Side-chain changes in a nanobody against a LytTR-type domain protein

The target is the HTH LytTR-type domain-containing protein from Portibacter lacus.

Target sequence: MDSKIPITTFRKILSFDPLKNESKAIELAISKKNNTTTVNIDRIIYLKSNSSYTVIHMDDGTKIVSSTTLKKYADKLGNESFLQVHPSYLINKSSISCYMANQNKIILHNSQEIPVSNSKKEGLLNYLKTLMV

Starting nanobody, numbered sequentially along its chain: EVQLVESGGGTVQPGGSLRLSCEVSGTLARDYSMGWDRQAPGKQRELVATIANDGRIYYADSVKGRFAISRDKDKNTVYLEMNNLKPEDTAVYYCDVLQTLRKTGIRIYSWGQGTQVTVSS

The two are predicted to dock like this:
């Protein structure tokens, strides 16, 4: 059975009850091949493993390629602001728009789709449970 | 996670009526909407009707005036009364729940296995 939902149908569902967000400034050092740069972690949407490199996806659409592994960034960032939902994806909690339970995927505020792996699903569900009031 | 069980589908002639039911079980957030979408063969899945946590109701233009959504919040059950059914209404109908986590705005979207509605002469 095809359970795929068109973006337009999904946008109608999500737009019915919009909410407000706030942010704070903390910086992260990004290791590149020959130098280091810094970014504000609130501007990171997600980090993706690409073989031995990590690609950092920023809120302005730019991508930063880092020589450091995703695991090392996951350890640096901890679990306060970021969540690993797949061995290859570390996402900013503030970027999560929706969890599509039947499809095991997350939709980010920039419409990016992130797969949720079976091994990381429990961590995601525990986080979401803490947010239920 | 939640579980959704749809019922009430079947085959009817044009102009007939059906009543769909969907019971939601499991752990639900305080704020949630319930609704119905459908998928006809060869077509994209489309939203049919939804009822928000606060009772506001949406209908797709194609069903307005013919379908009525309602819910029993005590039983976590949503209903779709379908009247004056047309061959174009033939589809698998899915019950859905959209939970909203107030402090973050994160949504959780879930749907059931679906129930077949066939309108044929």
């Amino acid at each position: 059975m095809d359970s795929k939902i068109p973006i337009t149908t999904f946008r109608k569902i999500l737009s019915f009850d919009p909410l407000k967000n706030e942010s704070k400034a903390i910086e992260l050092a990004i290791s590149k091949k020959n130098n280091t740069t810094t970014v504000n972690i609130d501007r990171i949407i997600y980090l993706k493993s690409n073989s031995s490199y990590t690609v950092i996806h920023m809120d302005d659409g730019t991508k930063i390629v880092s020589s450091t592994t995703l695991k090392k960034y996951a350890d640096k960032l901890g679990n306060e602001s970021f969540l690993q939902v797949h061995p290859s994806y570390l996402i900013n909690k503030s970027s999560i728009s929706c969890y599509m339970a039947n499809q095991n995927k997350i939709i980010l505020h920039n419409s990016q789709e992130i797969p949720v792996s079976n091994s990381k699903k429990e961590g995601l569900l525990n986080y979401l449970k803490t947010l239920m009031v | 996670e939640v579980q959704l069980v749809e019922s009430g589908g079947g085959t009817v002639q044009p102009g007939g009526s059906l009543r769909l039911s969907c019971e939601v079980s499991g752990t639900l957030a305080r704020d949630y909407s319930m609704g119905w979408d459908r998928q006809a063969p060869g077509k994209q899945r489309e939203l049919v009707a939804t009822i928000a946590n606060d009772g506001r109701i949406y209908y797709a233009d194609s069903v307005k005036g013919r379908f009525a959504i309602s819910r029993d919040k005590d039983k976590n059950t949503v209903y779709l009364e379908m009247n004056n059914l047309k061959p174009e209404d033939t589809a698998v109908y899915y019950c859905d729940v959209l939970q909203t986590l107030r402090k973050t705005g994160i949504r959780i979207y879930s749907w059931g296995q679906g129930t077949q509605v066939t309108v044929s002469s």

Every structure and binding outcome here is a computed prediction rather than a measurement.

The first mutant combines T100Y, L101M and I106F in the nanobody's CDR3 and is predicted to impair binding strongly. Tyr100 meets target Phe16, and Phe106 adds target Tyr127, Leu128 and Leu131 to the Ile96 contact that isoleucine makes. Met101 keeps target Leu131 and Met132 but loses Leu128. The extra aromatic packing does not rescue the combination, and no single change can be blamed. The starting design remains the template, the best design so far, on which each mutant is built and against which it is judged.

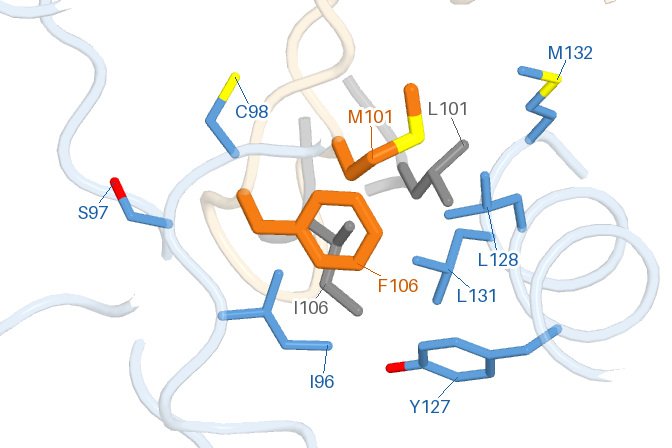
I106F and L101M near target Ile96, Tyr127, Leu128, Leu131 and Met132, with old side chains gray, new ones orange and target residues blue. Dashes in these pictures mark polar contacts in a single prediction; the discussion ignores those that don't recur across predictions.

R107K is predicted to improve binding. In CDR3, Arg107 hydrogen-bonds to the backbone of target Leu14 and Asp17 and lies against Leu14 and Cys98. Lysine gives up those bonds and rests on target Ile13 and Cys98, while its main chain stays paired with target Ser97 and Tyr99. The nanobody repositions, so the slimmer cation may allow a better fit. This mutant becomes the template.

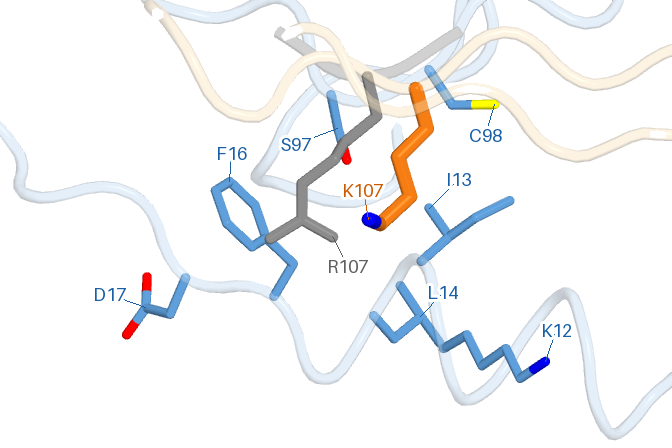
R107K beside target Ile13, Leu14, Asp17 and Cys98.

G105N is predicted to be neutral. Although the binding geometry alters, asparagine at this CDR3 position only grazes target Ser97, as glycine does. The template keeps glycine.

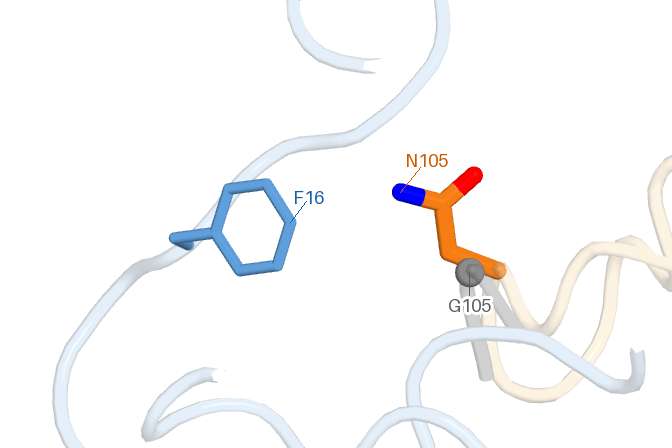
G105N with target Phe16.

In CDR1, T27S leaves predicted binding about the same. Both residues merely brush target Met132, so the threonine methyl group probably contributes little. The change is not kept.

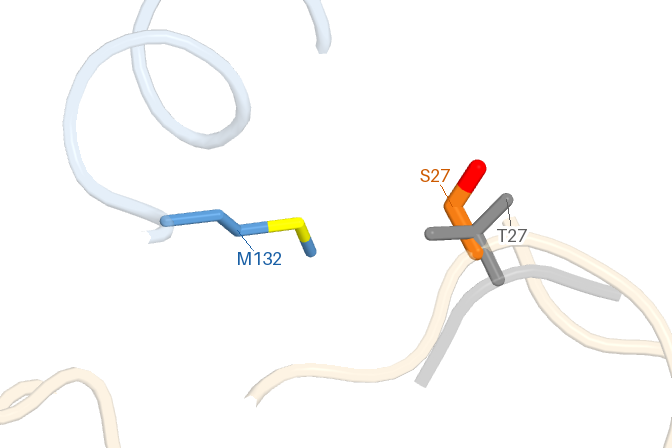
T27S near target Met132.

L101P is predicted to be strongly deleterious. Leu101 of CDR3 covers a hydrophobic patch on a target helix, formed by Leu128, Leu131 and Met132. Proline reaches only Leu131, and the nanobody moves. Its short ring probably covers too little of the patch and may also constrain the loop.

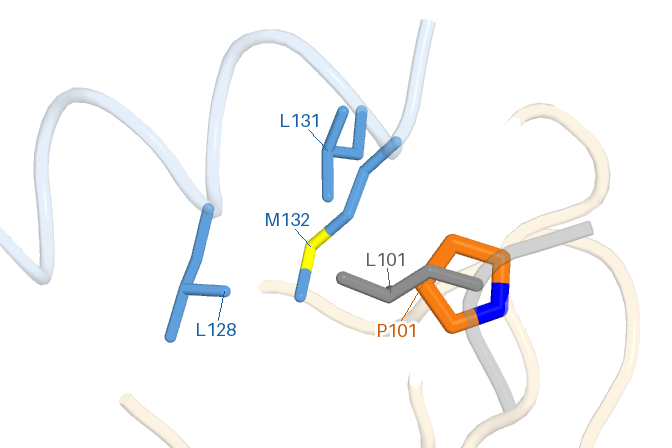
L101P facing target Leu128, Leu131 and Met132.

G105V is predicted to impair binding severely. Valine adds only glancing contacts with target Phe16 and Asp17 to the one with Ser97, and the complex rearranges. A beta-branched, nonpolar residue may suit this part of CDR3 less well than glycine or asparagine, both of which readily adopt turn conformations.

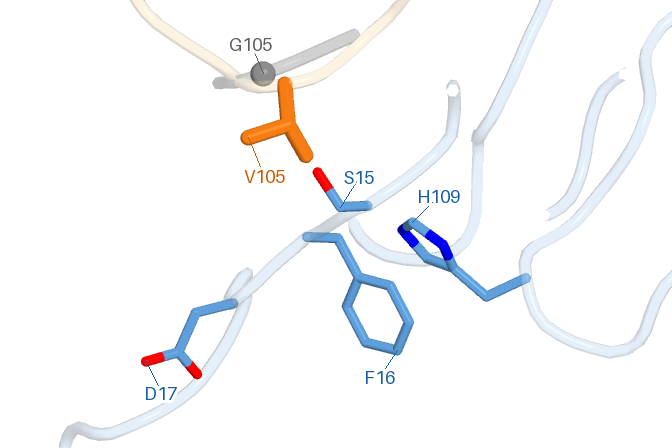
G105V near target Ser15, Phe16 and Asp17.

The CDR1 change S33D is predicted to be deleterious. Neither residue touches the target consistently, so the effect appears indirect. As the nanobody resettles, its Leu101 loses target Met132, although contacts appear elsewhere, including one between its Lys103 and target Leu131.

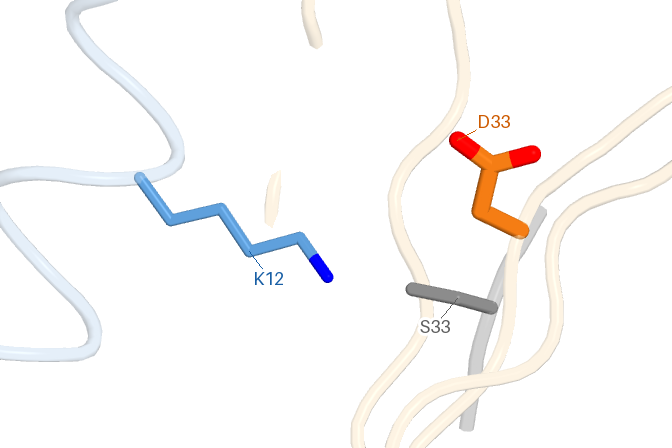
S33D with target Lys12.

Q99V, in CDR3, is predicted to impair binding. Glutamine skims target Met132, whereas valine has no lasting partner. The repositioned nanobody gains packing on target Ile5, Ile13 and Leu14, so the contacts do not explain the loss.

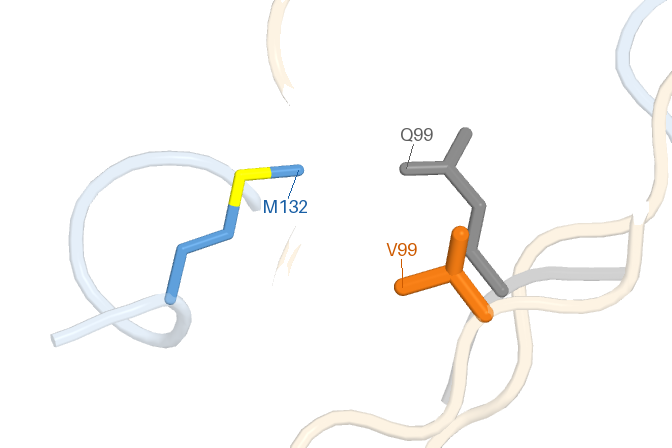
Q99V near target Met132.

For I108V, the predicted effect is neutral. Ile108 of CDR3 rests against target Leu128, while valine, in an adjusted complex, rests against target Tyr99. A smaller aliphatic residue apparently finds comparable packing. Isoleucine stays in the template.

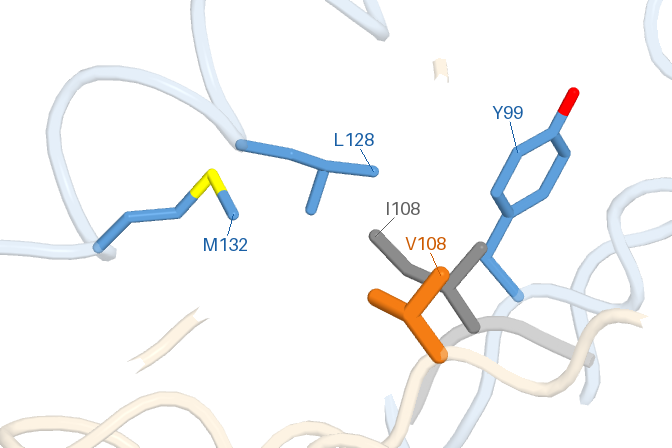
I108V among target Tyr99, Leu128 and Met132.

Y109P is predicted to be highly deleterious. Tyr109 of CDR3 contacts target Pro6 and Met100, and its backbone hydrogen-bonds to target Tyr99 and Ala101, along a short strand and just beyond it. Proline finds target Phe10, Cys98 and Met100 in a displaced complex, but the backbone bonds disappear. Because proline lacks an amide hydrogen, broken strand pairing is a likely cause.

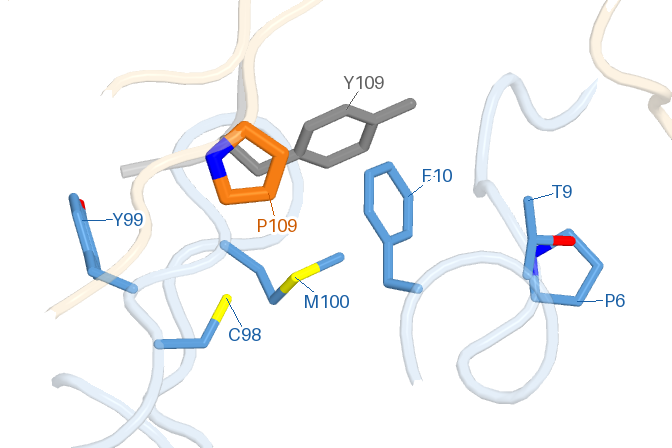
Y109P beside target Pro6, Phe10, Cys98, Tyr99 and Met100.

Q99W is predicted to impair binding greatly. Tryptophan loses the faint contact with target Met132 and finds no stable replacement, while the nanobody moves and its Leu98 meets target Phe10. Since valine also fares poorly, the polar glutamine may help to shape CDR3.

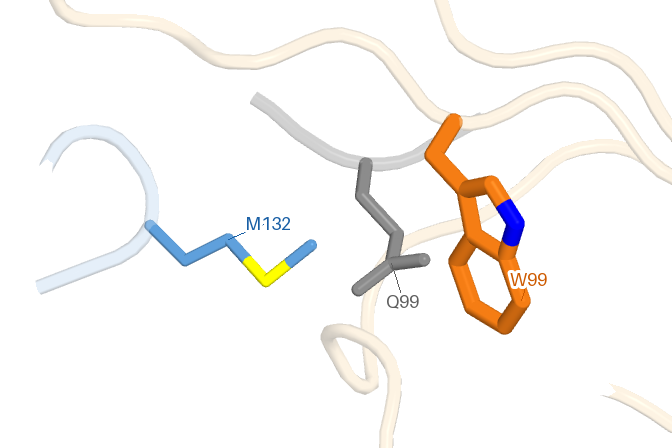
Q99W with target Met132.

L101V is predicted to be strongly deleterious. Like proline, valine retains target Leu131 but loses Leu128 and Met132 as the nanobody changes position. Together these mutants suggest that hydrophobicity alone is insufficient here and that the reach of leucine matters.

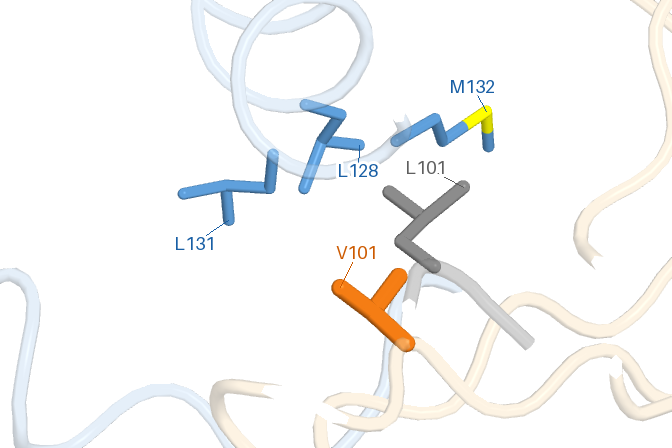
L101V facing target Leu128, Leu131 and Met132.

Together, T50H, I106H and S110N are predicted to impair binding severely. In CDR3, His106 keeps the contact with target Ile96, adds Tyr127 and Leu131, and hydrogen-bonds to Tyr127 and the backbone of Lys93 and Ile96. His50 in CDR2, like threonine, has no steady partner, and Asn110 in CDR3, like serine, just brushes target Ala101 and Asn102. The complex rearranges, and the contacts do not reveal which change is responsible.

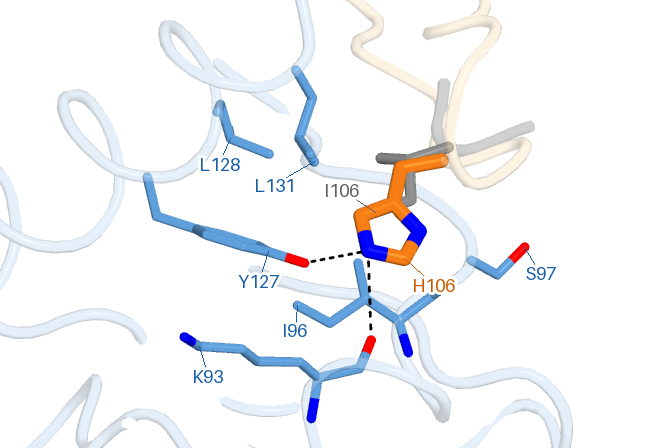
I106H among target Lys93, Ile96, Tyr127 and Leu131.

I108D is predicted to be highly deleterious. The mutant cannot be placed reliably on the target, so its contacts are unknown. Isoleucine at this position lies against target Leu128, and valine is tolerated, which suggests that burying a carboxylate on this nonpolar surface is costly.

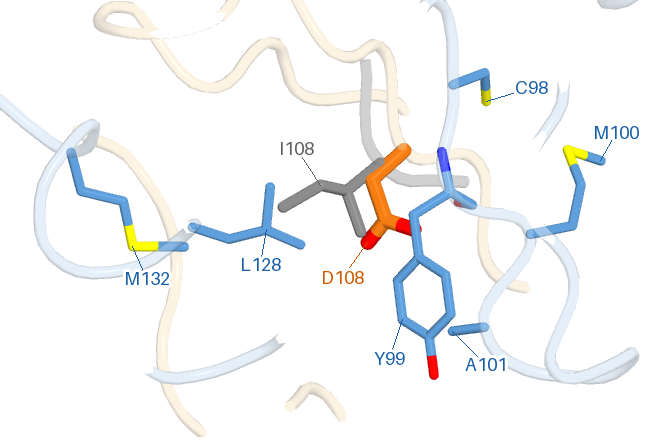
I108D overlaid on the template's pose, near target Tyr99, Leu128 and Met132.

The combination of R30Y, L98Q and S110P is predicted to impair binding greatly. In the template, Arg30 of CDR1 and Leu98 of CDR3 lack persistent target contacts, and Ser110 only grazes target Ala101 and Asn102. No dependable complex emerges for the mutant. Proline might disturb the backbone pairing of neighboring nanobody Tyr109, but its effect is not isolated.

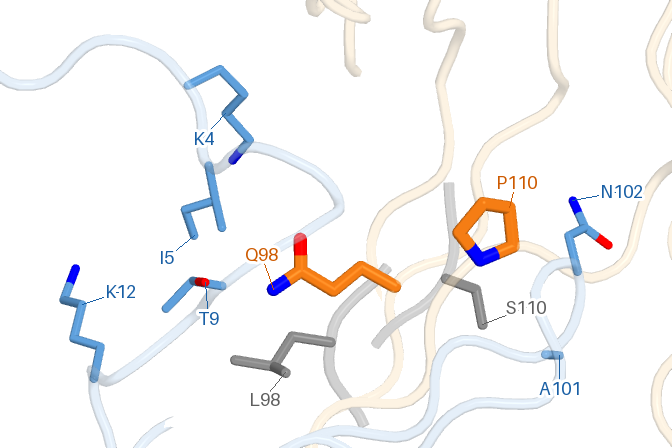
L98Q and S110P with target Ile5, Thr9, Lys12, Ala101 and Asn102.

T50D is predicted to be beneficial. Thr50 of CDR2 has no regular partner, whereas aspartate lightly touches target Lys12, suggesting a favorable attraction between opposite charges. Nanobody Arg45 also gains a hydrogen bond to the backbone of target Lys4, and both it and nanobody Tyr109 settle against target Ile5. The template now carries T50D and R107K.

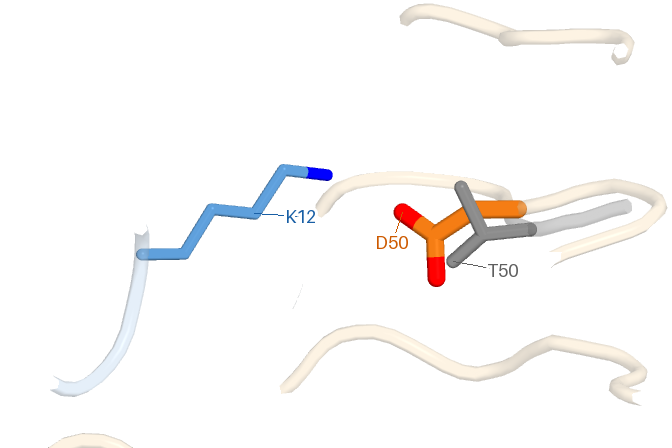
T50D near target Lys12.

The CDR3 changes T100S, K103R and G105N are together predicted to improve binding. Asn105 lies against target Phe16, Asp17 and Lys20 and hydrogen-bonds to the Asp17 backbone, where glycine only skims Ser97. Position 103 trades a faint contact with target Val133 for one with Lys20, and position 100 still has no steady partner. Elsewhere, nanobody Gln44 and Lys107 gain hydrogen bonds to the target backbone, while some packing on target Ile5 and Met132 is lost. Asn105 makes the most visible gain, but G105N alone is neutral on the earlier template, so any benefit may depend on its companions or on Asp50. All three changes are kept.

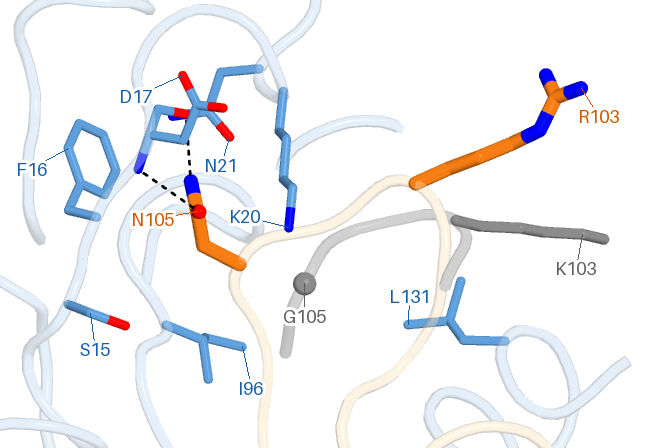
G105N and K103R near target Phe16, Asp17 and Lys20.

The best design carries T50D, T100S, K103R, G105N and R107K. It is predicted to bind far better than the starting nanobody, and its interface is modelled with confidence.

Final sequence: EVQLVESGGGTVQPGGSLRLSCEVSGTLARDYSMGWDRQAPGKQRELVADIANDGRIYYADSVKGRFAISRDKDKNTVYLEMNNLKPEDTAVYYCDVLQSLRRTNIKIYSWGQGTQVTVSS

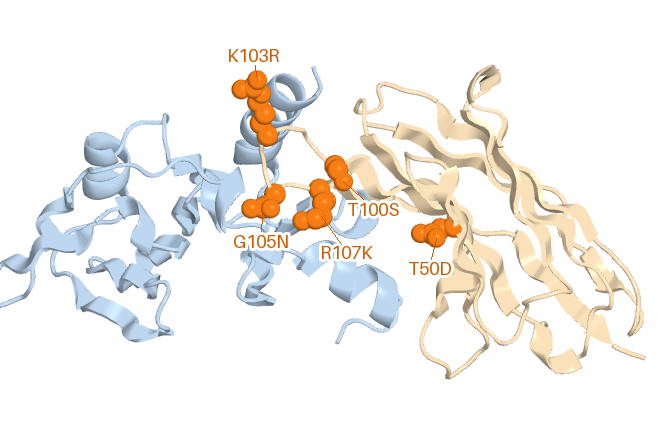
The whole final complex, with the target pale blue, the nanobody pale orange and side chains that differ from the start as orange spheres.

The predictions favor a binder whose CDR3 pairs with the target's short strand, through backbone hydrogen bonds from Lys107 and Tyr109 to target Ser97, Tyr99 and Ala101. Hydrophobic side chains flank this pairing: Leu101 on target Leu131, Ile106 on target Ile96 and Tyr127, Ile108 on target Leu128, and Tyr109 on target Ile13 and Met100. Lysine is preferred to arginine at binder position 107, and valine is acceptable at 108. Around this core, the favored design has Asp50 in a salt bridge with target Lys12, Asn105 against the target loop at Phe16 and Asp17, and framework Gln44, Arg45 and Trp111 along the target's amino terminus.

In the binder, the predictions disfavor proline at 109, valine or proline at 101, aspartate at 108 or 33, valine at 105, and valine or tryptophan in place of Gln99. Phenylalanine and histidine at 106 appear only in unfavorable combinations and warrant caution, despite the contacts they add.